# Mutating an antibody Fv against a bacterial DUF433 domain-containing protein

The target was a bacterial DUF433 domain-containing protein.

Target sequence: MERTKVKQRHPLIVKRRDICGGRPTIAGTRIKVSQIVLEYEHLGWTPDEIVRAHPHLTLSQIHAALAYYYDHPEEINEEMRESEELVESLKGEYAKRPTAEAV

Starting Fv, numbered sequentially along each chain: VH: QVQLVQSGAEVKKPGASVKVSCRASGYTSNKGAVSWVRQAPGQGLEWMGWIFLFFPLSDYSQKLQGRVTMTTDTSTNTVYMELRTLQSDDTAVYYCARRVGGGDPFGGDQVMAVWGQGTTVTVSS VL: DVVMTQSPLSLPVTLGQPASISCRSSQSLLDKFGNNLLNWFQQGPGQSPRRLIYKASNRDSGVPDRFSGSGSGTDFTLKISRVEAEDVGVYYCMQDLSLPYTFGGGTKVEIK

A model of the two together, with the target as the first chain:
Amino acid sequence: MERTKVKQRHPLIVKRRDICGGRPTIAGTRIKVSQIVLEYEHLGWTPDEIVRAHPHLTLSQIHAALAYYYDHPEEINEEMRESEELVESLKGEYAKRPTAEAV
Amino acid sequence: QVQLVQSGAEVKKPGASVKVSCRASGYTSNKGAVSWVRQAPGQGLEWMGWIFLFFPLSDYSQKLQGRVTMTTDTSTNTVYMELRTLQSDDTAVYYCARRVGGGDPFGGDQVMAVWGQGTTVTVSS
Amino acid sequence: DVVMTQSPLSLPVTLGQPASISCRSSQSLLDKFGNNLLNWFQQGPGQSPRRLIYKASNRDSGVPDRFSGSGSGTDFTLKISRVEAEDVGVYYCMQDLSLPYTFGGGTKVEIK
Repeated sequence: MERTKVKQRHPLIVKRRDICGGRPTIAGTRIKVSQIVLEYEHLGWTPDEIVRAHPHLTLSQIHAALAYYYDHPEEINEEMRESEELVESLKGEYAKRPTAEAV
Repeated sequence: QVQLVQSGAEVKKPGASVKVSCRASGYTSNKGAVSWVRQAPGQGLEWMGWIFLFFPLSDYSQKLQGRVTMTTDTSTNTVYMELRTLQSDDTAVYYCARRVGGGDPFGGDQVMAVWGQGTTVTVSS
Repeated sequence: DVVMTQSPLSLPVTLGQPASISCRSSQSLLDKFGNNLLNWFQQGPGQSPRRLIYKASNRDSGVPDRFSGSGSGTDFTLKISRVEAEDVGVYYCMQDLSLPYTFGGGTKVEIK
């Protein structure tokens, strides 16, 4: 890139063949956009709670994943429907919510 | 504004089944789960189970396991609850209650935030 | 199952006076994020339940300021600072920490 041309809309989101099968992820991580969408849209976690569950992420990265989703909902929705891992994670979180420990 | 509209009142005999519908109007999101809750005459509220519109997931209270089935029709944003082998103590008002909207920036948990008008099911012997 | 115990069962109040409803759970309602997963519902005569409070202390949109929730762990309180005529009905607490989700037995608020 050589000038002040406007870059891709989602610079924090990448598709790399060697990471999660080329699925959209947060750049520099192995965290899929679909995972963030599951937590936000289907588990109802707040962005602050999502950051606590992913301590290496920032609020900026969480919101970038959500922005990608709202621009590409069909892509991410299809990924989630096909993912047995995400479905099992959702079932585990909805069926049981562990009590916070005084640790 | 989201409204949940349920099917009309039913009168059943013991041993029959009932299937109650719950359709969202004004609601475009199909995220999260829908719960069913019943209330026997003069009694409190009893959670029966939940079902997702988006995923093939449901779970039922242990008391009702084996007698209840929840299904969805995503094309009409409708959830169904079927209760089989009805007995007189299944006489109740049956409510659907569902999540509305995505996550709230203030940490809103939308579980059972919006309720249907209720469906009276009477099981008379 | 988590047992939810409300008190009192019946609460006659004078218009314009405060009311307070207690809810106690058989186990802590704290989740892994430190939220108390306790909800308060209001059911007016002949009406569907309406959620007032979620996560112990957060008012739903459109719920008047006179309603407030407090408490943590196992002990929770719903307060109405100045009871109005439309506040008549039955109030339920509910936990959504673990399945099955369970309700308190209800508190009937009525005007003396």

All structures and outcomes were computed, with a prediction model's interface score standing in for an assay.

1. Light G34->L + light L99->V was predicted to be neutral. In CDR-L1, the new leucine only grazed target A100. In CDR-L3, valine kept the packing on target A95 and added a backbone hydrogen bond to it, suggesting that a smaller aliphatic group sufficed. The starting design remained the incumbent.

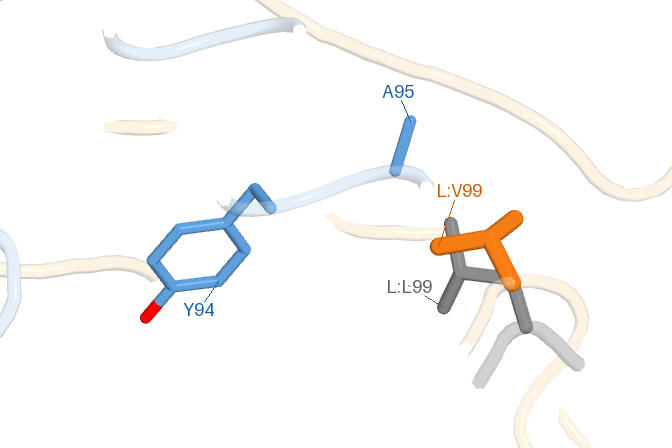
Light L99->V beside target Y94 and A95, with the old side chain gray, the new one orange and target residues blue. Each close-up shows one of several predicted models, with close polar atoms joined by dashes; the text goes by what most predictions agree on, which may be fewer bonds.

2. Heavy L57->V + light L97->V raised computed binding and became the incumbent. The CDR-H2 valine gave up target V87 but still packed on helical L90 and K91, while light 97 remained peripheral. As the pose shifted, heavy F52 reached target H42 and light F33 reached target A53. Better seating of these rings may explain the gain, though neither mutation was tested alone.

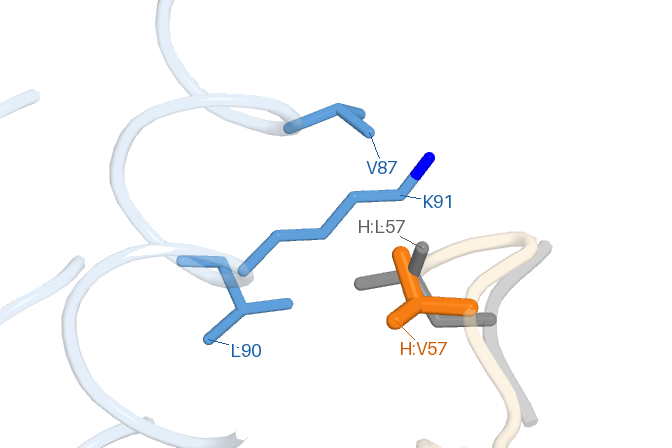
Heavy L57->V with target V87, L90 and K91.

3. Heavy R99->A + heavy D104->G + light F33->N + light L99->Y sent computed binding sharply down. No reliable complex emerged. Heavy R99 had hydrogen-bonded to the backbone of target E41 and H42, and light F33 had covered target W45, E49, R52 and A53. Removing both the donor and the ring may have loosened two separate patches.

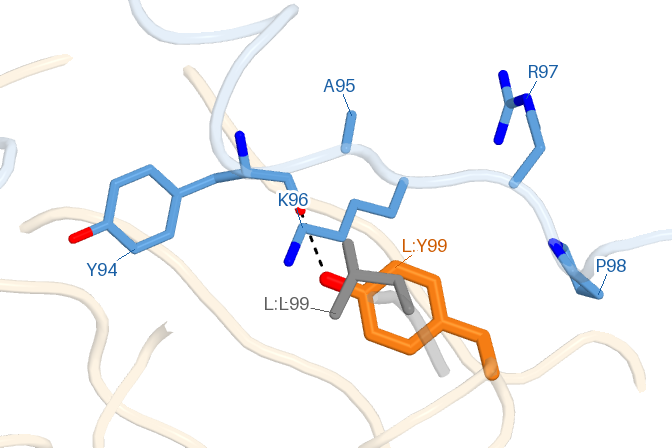
Light L99->Y near target Y94, A95 and R97.

4. Heavy F54->N + heavy P56->R + light L99->T was inferior by the score. In CDR-H2, F54 had packed on target H42, N77, M80 and R81, whereas asparagine made only glancing contact and R56 found no steady partner. The light-chain threonine hydrogen-bonded to target A95 but lost Y94. Reduced nonpolar packing was a plausible cause.

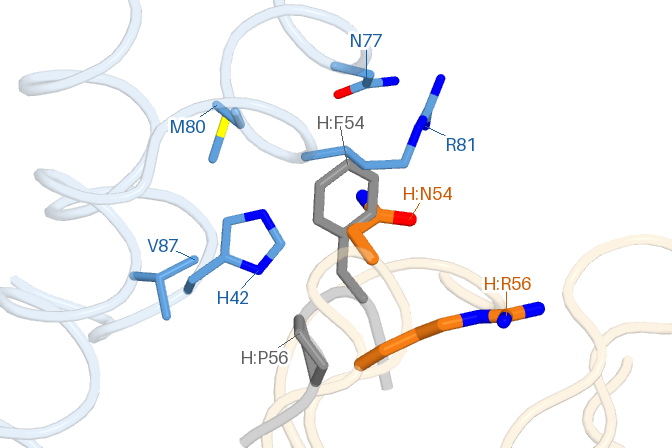
Heavy F54->N + heavy P56->R with target H42, N77, M80, R81 and V87.

5. Heavy G32->L + heavy F55->E was predicted to be strongly deleterious. The model could not place the variant with confidence. The backbone of G32, in CDR-H1, had hydrogen-bonded to target H42, while F55 had lain against target L38, H42, M80 and L90. A carboxylate would probably be costly to bury among these largely nonpolar residues.

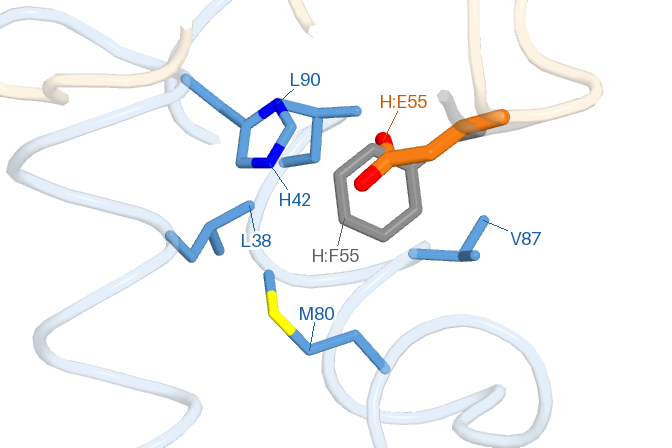
Heavy F55->E, laid onto the earlier pose, among target L38, H42, M80, V87 and L90.

6. With heavy F52->Q + light F33->W, computed binding fell steeply. Glutamine kept target L90, lost H42 and exchanged packing on Y94 for a hydrogen bond. Tryptophan retained target W45, E49 and R52 but lost A53 and the backbone hydrogen bond to R52. Either a polar group on the helix or an oversized ring could have been responsible.

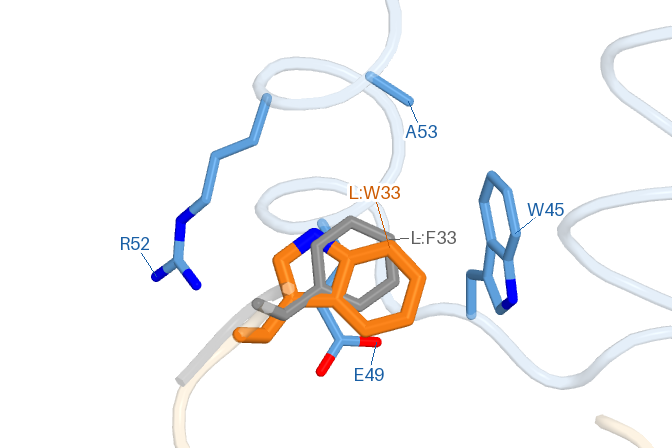
Light F33->W against target W45, E49, R52 and A53.

7. Heavy G32->P + heavy F54->A + light Y101->F left computed binding about level, so the incumbent stayed. Proline lost the hydrogen bond to target H42, and alanine traded the ring's packing for a backbone hydrogen bond to target R81. Light F101 packed on target Y94 and heavy P56 on target V87, perhaps compensating. Neither heavy G32 nor heavy F54 appeared indispensable.

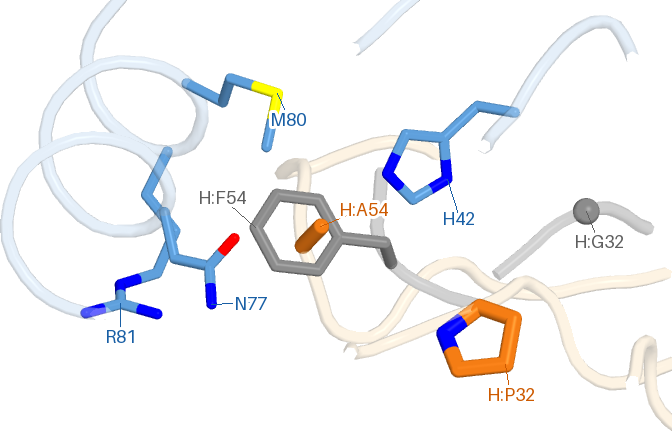
Heavy F54->A + heavy G32->P near target H42, N77, M80 and R81.

8. Heavy K31->R + light L99->I scored much like the incumbent and was not retained. The CDR-H1 arginine formed a salt bridge with target E41 but stopped packing on H42. Isoleucine held target A95 and released Y94, so small gains and losses may have cancelled.

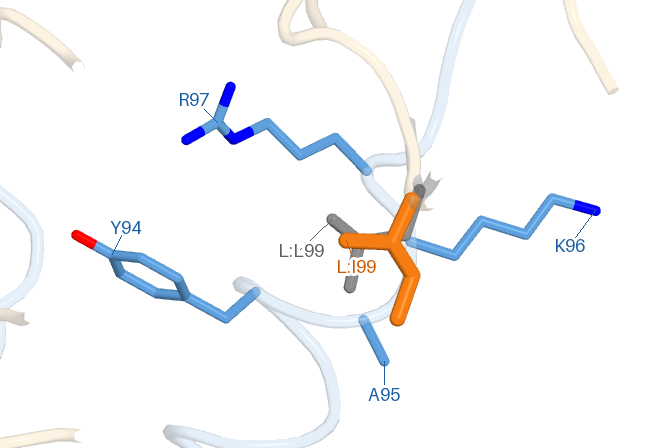
Light L99->I beside target Y94, A95, K96 and R97.

9. Heavy D59->P + heavy D104->Y lowered computed binding. In CDR-H3, aspartate had only brushed target Y40, whereas tyrosine hydrogen-bonded to target Y40 and H63 and packed on H63, L66 and Y70. Proline lost only a faint contact with target A95. These contacts did not explain the decline, although proline may have strained the CDR-H2 backbone.

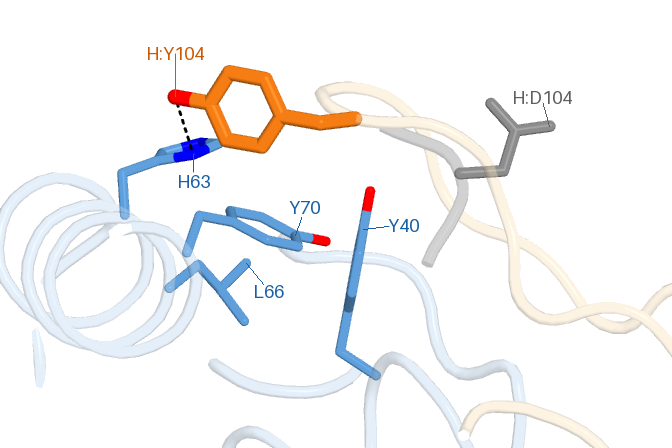
Heavy D104->Y with target Y40, H63, L66 and Y70, the old binder laid onto the new pose.

10. Heavy A33->L + heavy V57->D was predicted to be deleterious. Leucine added packing on target Y94, and aspartate formed a salt bridge with target K91 but abandoned L90. An exposed ion pair may have been a poor substitute for nonpolar contact with that leucine.

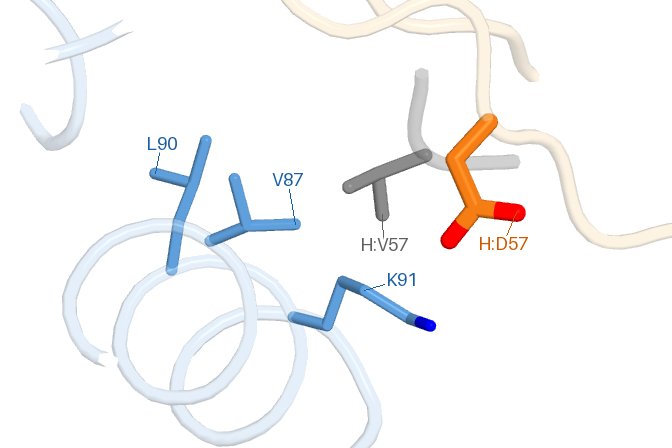
Heavy V57->D beside target V87, L90 and K91.

11. For heavy K31->D + heavy G103->S + heavy D104->G + light S98->N, computed binding went down. Aspartate kept target H42 but lost E41, possibly through repulsion between the carboxylates. The other positions had been marginal, and a new backbone hydrogen bond from heavy G104 to target Y40 did not rescue the variant.

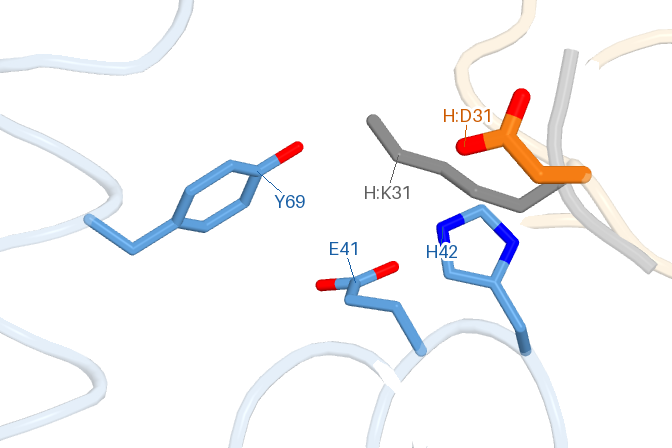
Heavy K31->D near target E41, H42 and Y69.

12. Heavy F55->V + heavy R99->W + light F33->L + light L99->F proved inferior by the score. Valine touched target R81 and V87 instead of the patch around L38 and M80, and tryptophan lost the arginine's hydrogen bonds. Light L33 preserved most of the ring's contacts, while light F99 kept only target A95. The larger contact losses pointed tentatively to the heavy chain.

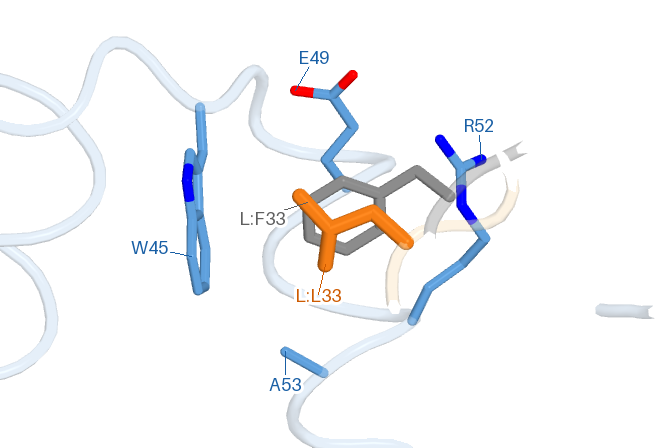
Light F33->L against target W45, E49, R52 and A53.

13. Heavy G32->T + heavy V57->N caused a large drop in computed binding. Threonine lost the hydrogen bond to target H42, and asparagine left target L90 and hardly reached K91. The shifted pose also broke the salt bridge between light K55 and target E49 and put light K32 near the like-charged target K96. Once again, a polar residue at heavy 57 seemed poorly suited.

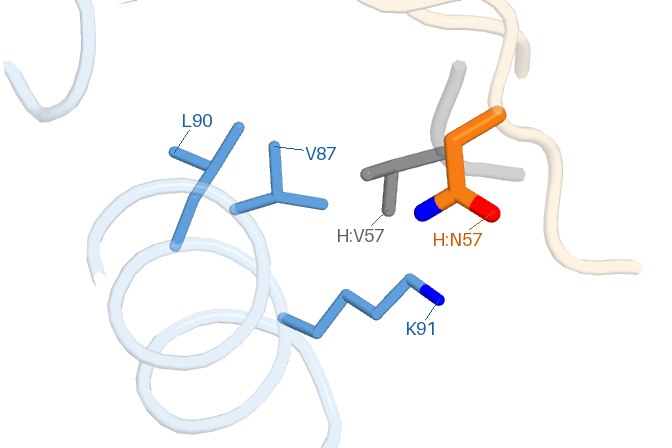
Heavy V57->N with target V87, L90 and K91.

14. Heavy G32->S + heavy F54->Q + light F33->R was far inferior by the score. The predicted complex was too uncertain for contacts to be read. Two packing rings had become polar, and the new arginine would have faced target R52, which may have repelled it despite nearby E49.

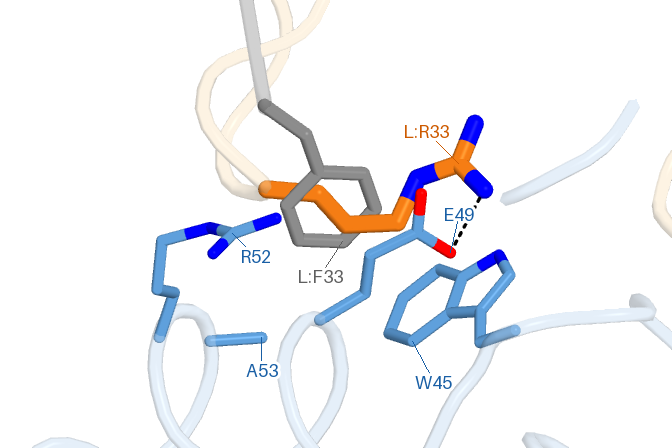
Light F33->R near target W45, E49, R52 and A53.

15. Heavy A33->Q + heavy P56->R + heavy G101->R + light S98->Q was predicted to be beneficial and became the incumbent. Where the CDR-H3 glycine had made no steady contact, arginine packed on target Y40 and hydrogen-bonded to its backbone. Light Q98 packed on target R97, while heavy Q33 and R56 had no stable partners. The long arginine at heavy 101, able to reach a backbone carbonyl, was a plausible but unisolated contributor.

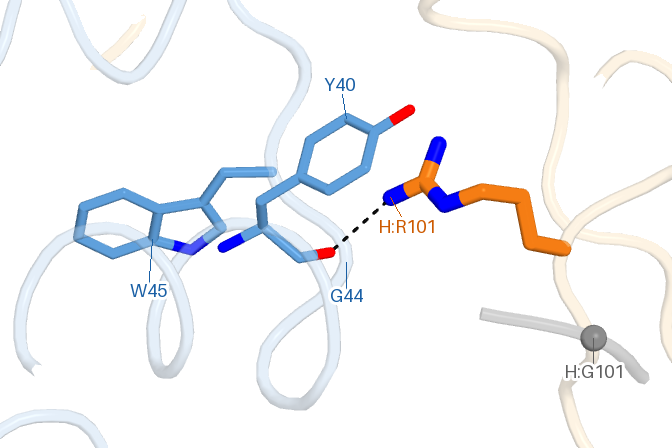
Heavy G101->R with target Y40, G44 and W45.

16. Heavy K31->S + heavy A113->E + light Y101->F took computed binding up and replaced the incumbent. Serine kept target E41 but shed the lysine's contacts with H42 and Y69, and neither heavy E113 nor light F101 touched the target steadily. Heavy G32 regained its hydrogen bond to target H42, and heavy R101 added one to the backbone of target G44. The benefit may therefore have come indirectly, from resettled loops.

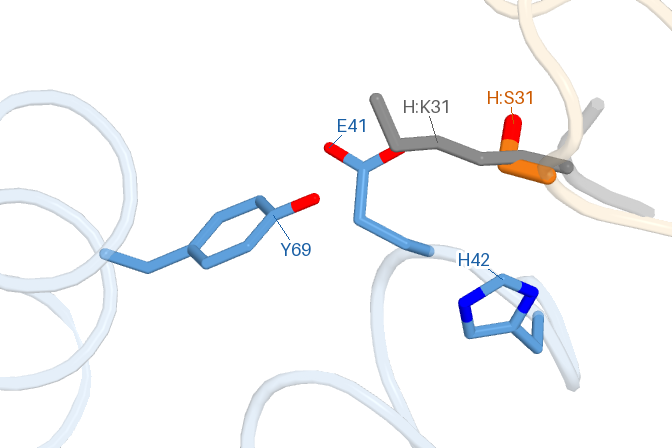
Heavy K31->S near target E41, H42 and Y69.

Variant 16, which accumulated the mutations of variants 2, 15 and 16, was the best overall. Its modelled interface was confident, and its predicted binding was far superior to that of the starting design.

Final sequence: VH: QVQLVQSGAEVKKPGASVKVSCRASGYTSNSGQVSWVRQAPGQGLEWMGWIFLFFRVSDYSQKLQGRVTMTTDTSTNTVYMELRTLQSDDTAVYYCARRVRGGDPFGGDQVMEVWGQGTTVTVSS VL: DVVMTQSPLSLPVTLGQPASISCRSSQSLLDKFGNNLLNWFQQGPGQSPRRLIYKASNRDSGVPDRFSGSGSGTDFTLKISRVEAEDVGVYYCMQDVQLPFTFGGGTKVEIK

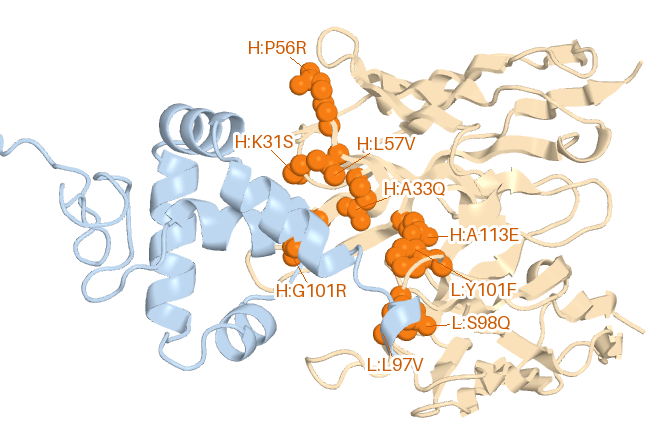
The final complex, with the target pale blue, the binder pale orange and side chains that differ from the start as orange spheres.

On this target, the predictions favored nonpolar coverage of the helical surface formed by L38, H42, M80, V87, L90 and Y94. Aromatic heavy W50, F52, F54 and F55 supplied it, together with a small aliphatic residue at heavy 57, although alanine was tolerated at heavy 54 in one combination. Along target Y40 to G44, they favored serine at heavy 31, glycine at heavy 32 and arginine at heavy 101 to bond with the backbone. On the light chain, they favored phenylalanine at 33 against target W45 and R52, and leucine, valine or isoleucine at 99. Light K32 and K55 provided positive charges opposite target E93 and E49.

The predictions disfavored variants with polar or acidic residues at heavy 52, 54, 55 or 57, an acid at heavy 31, or replacements for heavy R99 or light F33. Because mutations always came in groups, each of these preferences remained an inference.